User: The target is a single-stranded DNA-binding protein from Bacteroidota, and the binder is a nanobody. Where do they meet?

Target sequence: MMTTKNKVQLIGRMGMNPELNTLPTGTKMTKFSLAVNEGYKNSQGEFVKQTFWFNLVAWGKTAEAIVKNFEKGSEVAIEGKLQSHEYADKEGIKRRTIDILVSQIEKYESPEPKVAPVEFM

Starting nanobody: QVQLQESGGGLVQPGGSLRLSCAASGSISSKDFVGWYRQAPGKQREPVAISNSWFPEKYAEPVKGRFTISRDNAQNKVYLQMNSLKPEDTAVYYCWLYNYDDDEVSWGQGTQVTVSS

Predicted complex (target, then binder):
């Protein structure tokens, strides 16, 4: 599809219990971290595990569903997009943060034939 | 806790303009939500405008096309430009900030806008 230039798909575990926040306008929102485990073999044949942490945000009905259905440690599959935010800190230095705006989230059911011999990803 | 202080209110004739300013005591991040509410005498507080970096700016229908919210994050200020003012716009105007990282809401004390001939 030519209309999508910014798409993210991740499978990982939630790092916190999500909480539902309500803005003065009534808009619902939730934020949470997602741990994505990956592994690779180094030049010596040794398996190295890495964990990457991402900041996720969801709005409206998606936020409500996340808070209702998932908790810290839940393994989920998400779809969303990257959103970059710039601000100036108290010293006037420009800083950038990146968040993932969640459009879909589902419980991840791990199939039996995963990549072996991975101890943990 | 961020503190907010509005200014720029006053008495203006119908068809006139005012620019409200809201000064924040702390940093405003692009991730924060900022906005304006108003409360007319005998009425409930109602939304006027909201600005954020996630979604397009939104305005209440009665003010659409006449009011413009803007912000200067470097100076920790939020503005509301009010044009083509009508007597129905008479109210106390409050700025607010939702701090994205802290999940906290701050409200200003309000500034009176009176549109009368």
């Amino acid at each position: 599809m030519m209309t999508t230039k910014n798409k993210v798909q991740l499978i990982g575990r939630m790092g916190m219990n999500p909480e539902l926040n309500t803005l003065p306008t009534g808009t619902k929102m939730t934020k949470f971290s997602l741990a994505v485990n990956e592994g690779y073999k180094n030049s010596q044949g040794e398996f190295v595990k890495q964990t990457f942490w991402f900041n996720l945000v969801a709005w409206g009905k998606t936020a409500e569903a996340i808070v209702k259905n998932f908790e810290k440690g839940s393994e989920v599959a998400i779809e969303g997009k990257l959103q970059s935010h710039e601000y100036a800190d108290k010293e006037g230095i420009k800083r950038r943060t990146i968040d993932i705006l969640v459009s879909q989230i589902e419980k991840y059911e791990s199939p039996e034939p995963k990549v072996a011999p991975v101890e943990f990803m | 806790q961020v503190q907010l202080q509005e200014s720029g209110g006053g008495l203006v004739q119908p068809g006139g303009s005012l620019r409200l300013s809201c000064a924040a005591s702390g940093s405003i991040s692009s991730k924060d939500f900022v906005g304006w509410y108003r409360q007319a005498p005998g009425k409930q507080r109602e939304p006027v405008a909201i600005s954020n970096s996630w979604f397009p700016e939104k305005y209440a229908e009665p003010v659409k096309g006449r009011f413009t919210i803007s912000r200067d994050n470097a100076q920790n200020k939020v503005y509301l430009q009010m044009n083509s003012l009508k007597p129905e716009d008479t109210a106390v105007y409050y700025c607010w900030l939702y701090n994205y990282d802290d999940d906290e809401v701050s409200w200003g004390q309000g500034t009176q806008v009176t549109v009368s001939s």

Advisor: The site lies mostly on target strands, spanning N21 to L23, M29, K31, V57, W59, Q83, H85 to Y87, T97, D99 and L101, plus loop residues P24 and T25. Numbering is sequential along each chain, with no antibody scheme. All structures and outcomes here are predictions, with no affinity measurements behind them. Each mutant is made from the baseline, the best design so far, and compared with it.

User: What does Y100L do in the binder's CDR3?

Advisor: It is far inferior by the score. Tyrosine rests against target M29 and K31, and its backbone hydrogen-bonds to that lysine. With leucine, the nanobody cannot be placed reliably, which suggests that the ring helps seat this loop.

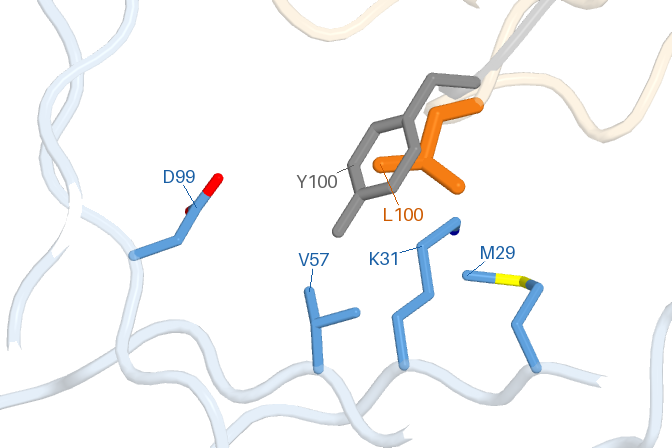
Y100L is shown with the old side chain in gray, the new one in orange, and target M29, K31, V57 and D99 in blue. These views use one predicted model apiece and draw its polar contacts as dashes; the description keeps to bonds found in a majority of the models.

User: How about F55V in CDR2?

Advisor: This mutant underperforms in silico. Phenylalanine touches target W59, while the shorter valine finds no lasting partner. Binder Y37 and I50 gain contacts with target P24 and T25, but binder K31 loses its salt bridge to target D99, and binder D103 leaves target N21.

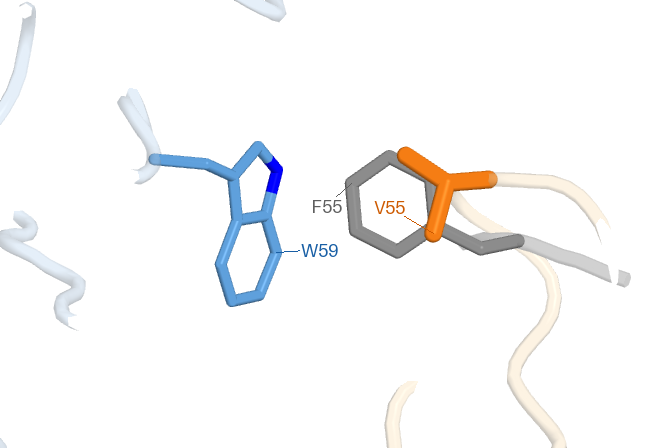
F55V is shown beside target W59.

User: And S30V in CDR1?

Advisor: S30V is superior by the score and becomes the baseline. Serine's hydrogen bond to the backbone of target E86 gives way to valine nestling against target H85 and Y87. A small hydrophobic group probably suits those rings better than a hydroxyl does.

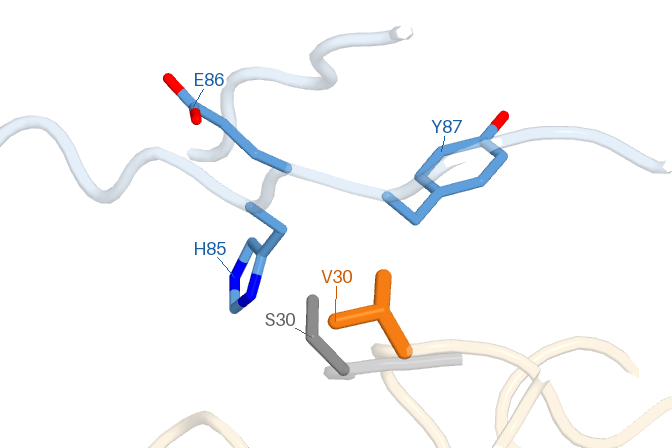
S30V is shown with target H85, E86 and Y87.

User: What happens with Y100F?

Advisor: It is about level with the baseline, so tyrosine stays. Phenylalanine keeps the contacts with target M29 and K31, including the backbone hydrogen bond, and also reaches target V57. The hydroxyl appears dispensable.

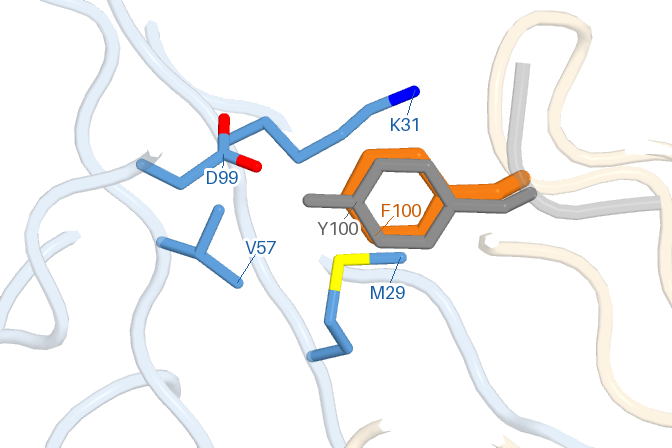
Y100F is shown with target M29, K31, V57 and D99.

User: And Y100H?

Advisor: Histidine underperforms badly in silico. No trustworthy arrangement of the complex emerges, so the fate of the contacts with target M29 and K31 is unclear. Its smaller, more polar ring may cover the methionine and the lysine's hydrocarbon stem poorly.

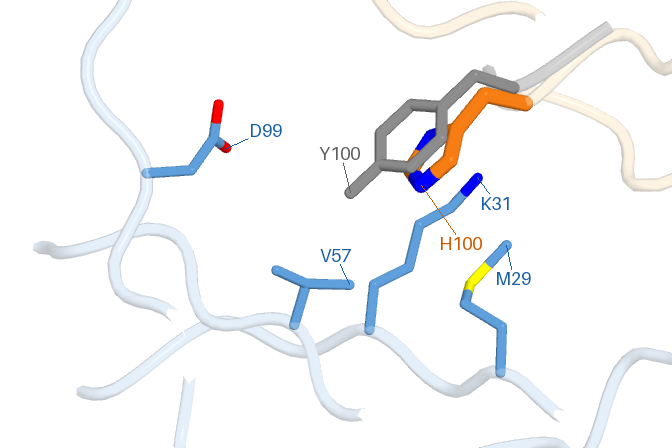
Y100H is laid onto the earlier design's pose, with target M29, K31, V57 and D99.

User: What does F33I do in CDR1?

Advisor: It outperforms the baseline in silico and is carried forward alongside S30V. Isoleucine touches target L23 and W59, just as phenylalanine does. Elsewhere, binder N52 now meets target W59 and binder Y98 meets target N21, while binder W96 loses target T25. The smaller side chain may let its neighbours settle closer to the strands.

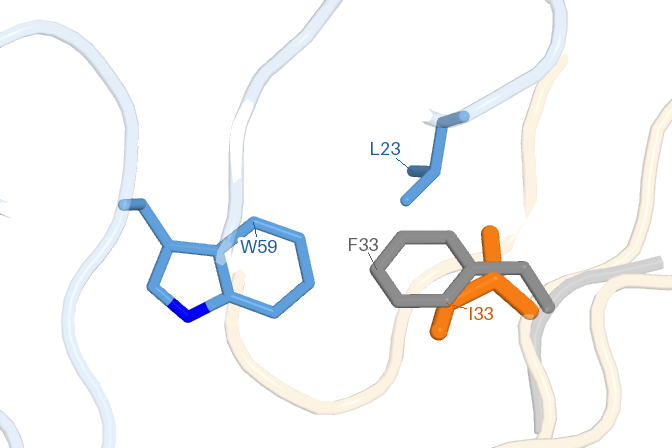
F33I is shown with target L23 and W59.

User: How does Y100W fare?

Advisor: The score is essentially unchanged, and the mutation is not kept. Tryptophan preserves tyrosine's interactions with target M29 and K31 and extends to V57 and W59, while binder Y98 gains a hydrogen bond to target N21. There seems to be room for a larger ring, though the added contact brings no predicted benefit.

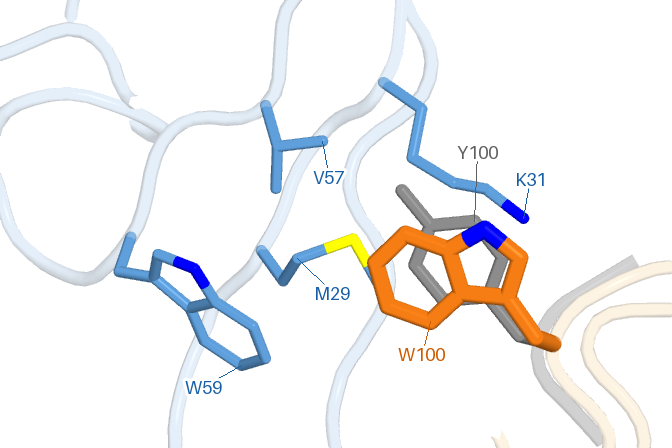
Y100W is shown with target M29, K31, V57 and W59.

User: What about N52D in CDR2?

Advisor: By the score, it is inferior. Asparagine lies against target W59, whereas aspartate holds no consistent contact. Target L101 also trades binder W54 for binder F55. A carboxylate is costlier to remove from water than an amide, which may disfavor it beside tryptophan.

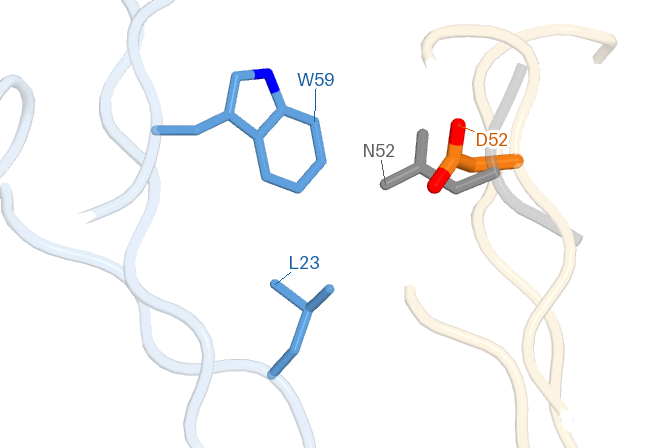
N52D is shown with target L23 and W59.

User: And K31N in the binder's CDR1?

Advisor: It underperforms by a wide margin in silico. The binder's lysine lies along target H85 and forms a salt bridge with target D99. Asparagine still touches H85 and hydrogen-bonds to target Q83 and D99, and binder Y100 also bonds to D99. However, the charge pair disappears, binder V30 leaves target Y87, and binder S53 and W54 lose their hold on H85. The new neutral bonds apparently cannot make up for these losses.

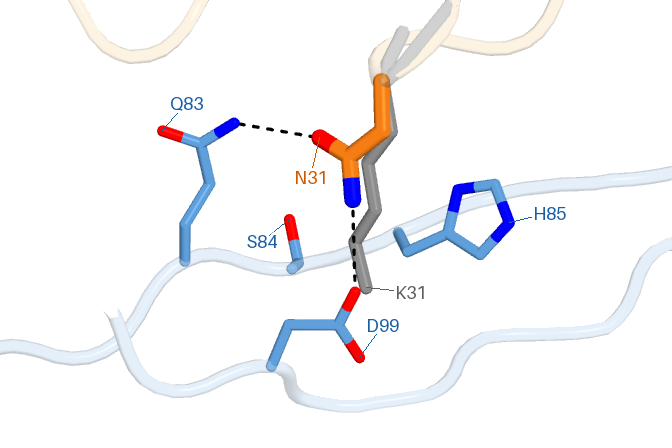
K31N is shown with the old binder laid onto the new pose, beside target Q83, S84, H85 and D99.

User: What does Y98R do in CDR3?

Advisor: This mutant is far inferior by the score. Tyrosine spans target N21, L23 and M29, while arginine leaves the nanobody's position uncertain. A flexible, charged side chain is plausibly a poor match for this largely nonpolar patch.

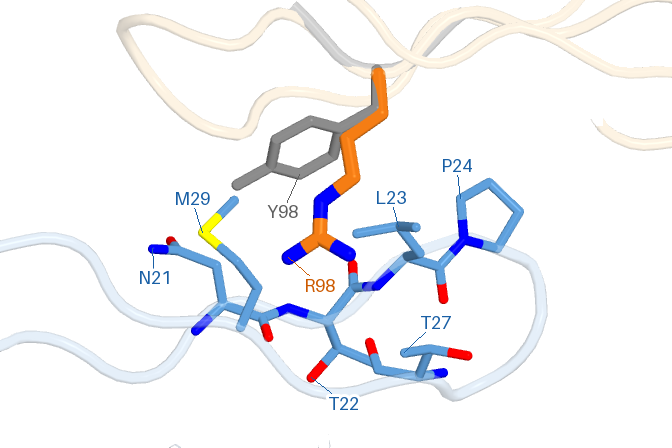
Y98R is laid onto the earlier design's pose, near target N21, L23 and M29.

User: How about F55R?

Advisor: Arginine underperforms in silico. Like phenylalanine, it touches target W59, but binder W54 loses target L101. Simply reaching W59 seems insufficient, and an aromatic ring may support this part of CDR2 better.

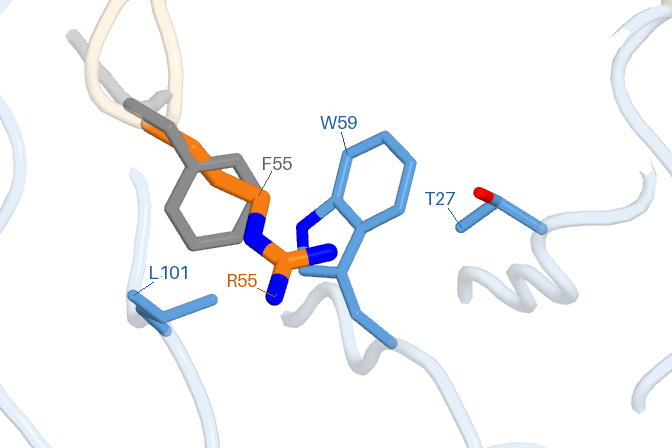
F55R is shown with target T27, W59 and L101.

User: And F55I?

Advisor: It too is inferior by the score. Isoleucine fails to maintain the contact with target W59, and binder W54 again parts from target L101. Together with valine, this suggests that hydrophobicity alone cannot replace phenylalanine's reach and flat face.

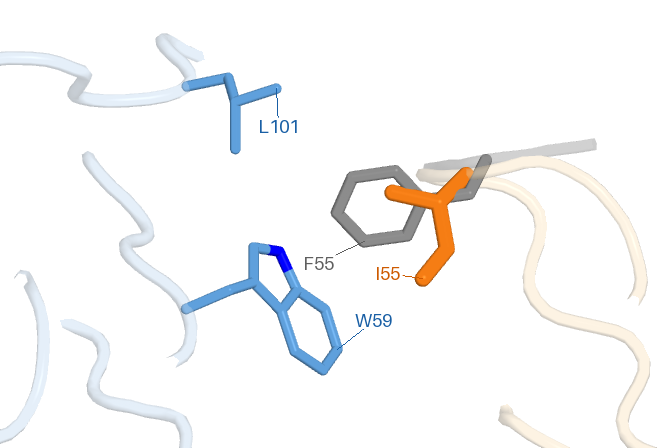
F55I is shown with target W59 and L101.

User: What happens with Y98I?

Advisor: In silico, it underperforms severely. Tyrosine's contacts with target N21, L23 and M29 have no dependable model to be compared with. Isoleucine is nonpolar, so the position probably needs the shape of a ring as well.

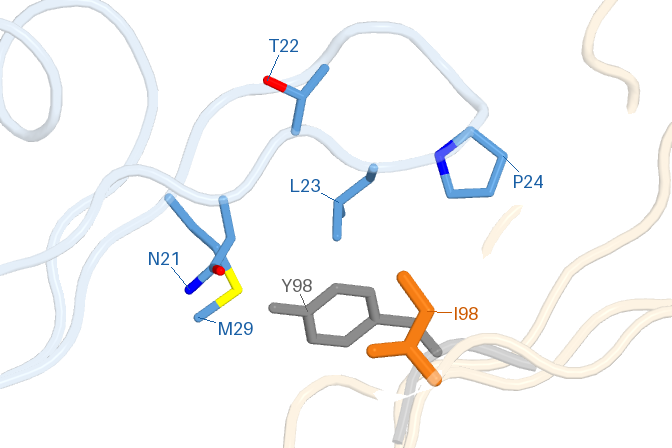
Y98I is shown near target N21, L23 and M29.

User: What does Y100L do on the current baseline?

Advisor: It remains far inferior by the score. This time the complex can be modelled, and leucine still touches target M29 and K31. However, the backbone hydrogen bond to target K31 is lost, as is the one between binder S53 and target Q83. The ring may help hold the binder's backbone where those bonds can form.

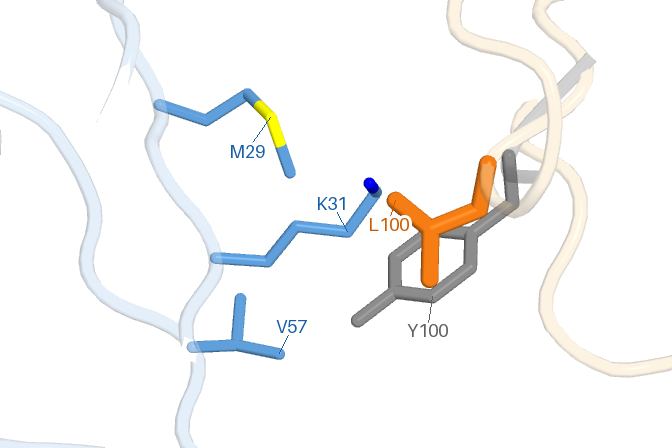
Y100L is shown with target M29, K31 and V57.

User: How does V30K fare?

Advisor: Lysine underperforms valine in silico. Valine sits against target Y87 in this baseline, whereas lysine only grazes target E86. Binder F55 gains target L101, but binder Y98 loses target N21. A glancing approach to an acidic residue seems a poor trade for hydrophobic contact.

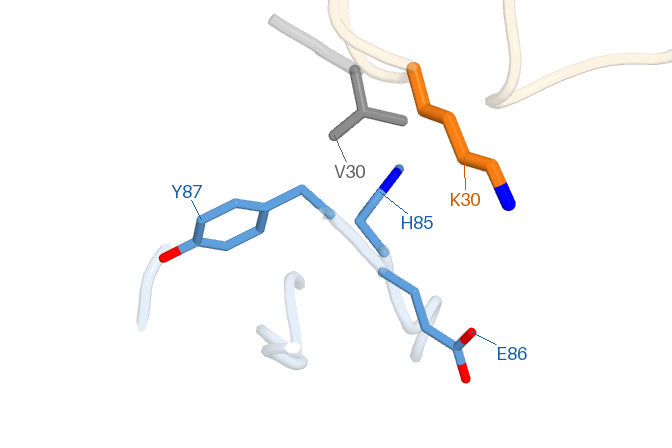
V30K is shown with target H85, E86 and Y87.

User: What about Y98K?

Advisor: By the score, it is greatly inferior. Of tyrosine's partners on the target, lysine keeps L23 and loses N21 and M29. It also brings a positive charge near target K31, where repulsion is likely. A new contact between binder F55 and target L101 does not compensate.

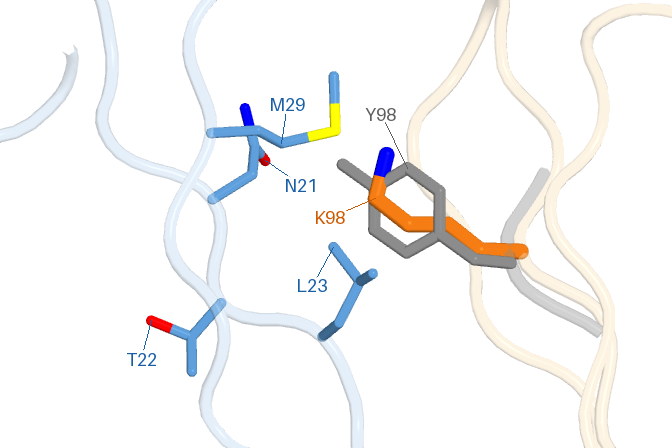
Y98K is shown with target N21, T22, L23 and M29.

User: And Y98F?

Advisor: It roughly ties with the baseline and is not adopted. Phenylalanine covers target N21, L23 and M29 as tyrosine does, and binder D103 adds a hydrogen bond to N21. This points to the ring as the useful part of Y98.

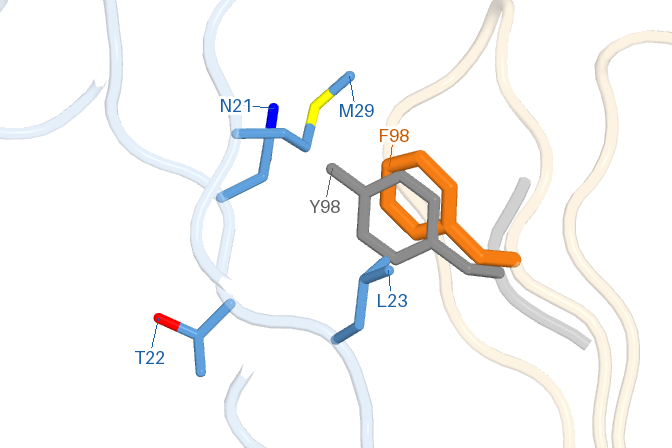
Y98F is shown with target N21, T22, L23 and M29.

User: What does S53T do in CDR2?

Advisor: It performs comparably in silico, so serine stays. Threonine also carries a hydroxyl and keeps the hydrogen bond to target H85, but the backbone bond to target Q83 is lost. That loss alone appears tolerable.

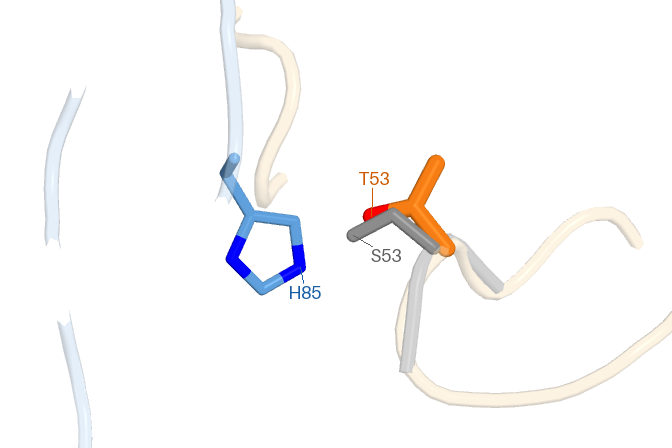
S53T is shown beside target H85.

User: How about N52A?

Advisor: Alanine is inferior by the score. It gives up asparagine's contact with target W59, while binder W54 loses target L101 and binder Y98 loses target N21. Since alanine is neutral, charge cannot explain both results at this position. Both mutants lose W59 here and W54's contact with L101, so asparagine may help brace the loop.

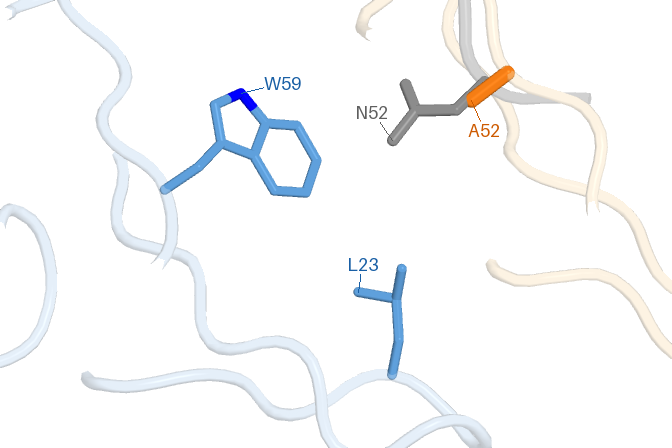
N52A is shown with target L23 and W59.

User: Which design is best overall?

Advisor: The nanobody carrying S30V and F33I is far superior to the start by the score, and its interface is predicted with confidence.

Final sequence: QVQLQESGGGLVQPGGSLRLSCAASGSISVKDIVGWYRQAPGKQREPVAISNSWFPEKYAEPVKGRFTISRDNAQNKVYLQMNSLKPEDTAVYYCWLYNYDDDEVSWGQGTQVTVSS

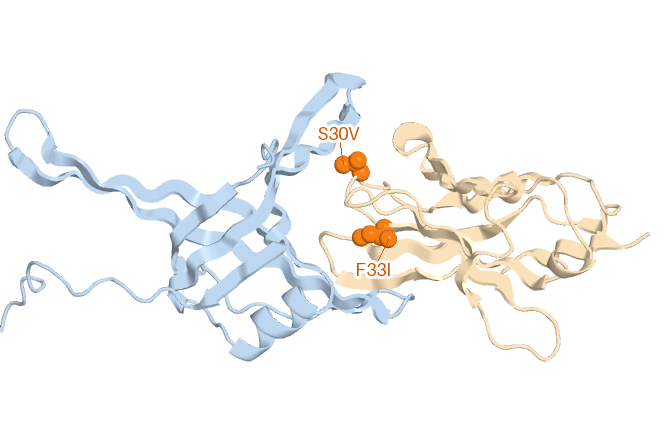
The final complex is shown with the target in pale blue, the binder in pale orange, and the side chains changed by S30V and F33I as orange spheres.

User: What does this target want from a binder?

Advisor: The predictions favor compact hydrophobic side chains in CDR1, with V30 against target Y87 and I33 against target L23 and W59. Between them, they favor keeping binder K31 paired with target D99.

In CDR2, the preferred residues beside target W59 are asparagine at 52 and phenylalanine at 55, while serine or threonine at 53 can bond to target H85. In CDR3, the models favor large hydrophobic rings: tyrosine or phenylalanine at 98 over target N21, L23 and M29, and either of those or tryptophan at 100 against target M29 and K31.

Binder W54 lies across the strands, D103 forms a salt bridge with target K31, and binder Y37, W96, V105 and W107 surround target P24, though no mutant tests these positions.

The predictions argue against aliphatic or positively charged replacements at binder positions 55 and 98, leucine or histidine at 100, aspartate or alanine at 52, lysine at 30 and asparagine at 31. Extra contacts alone do not guarantee a better computed result.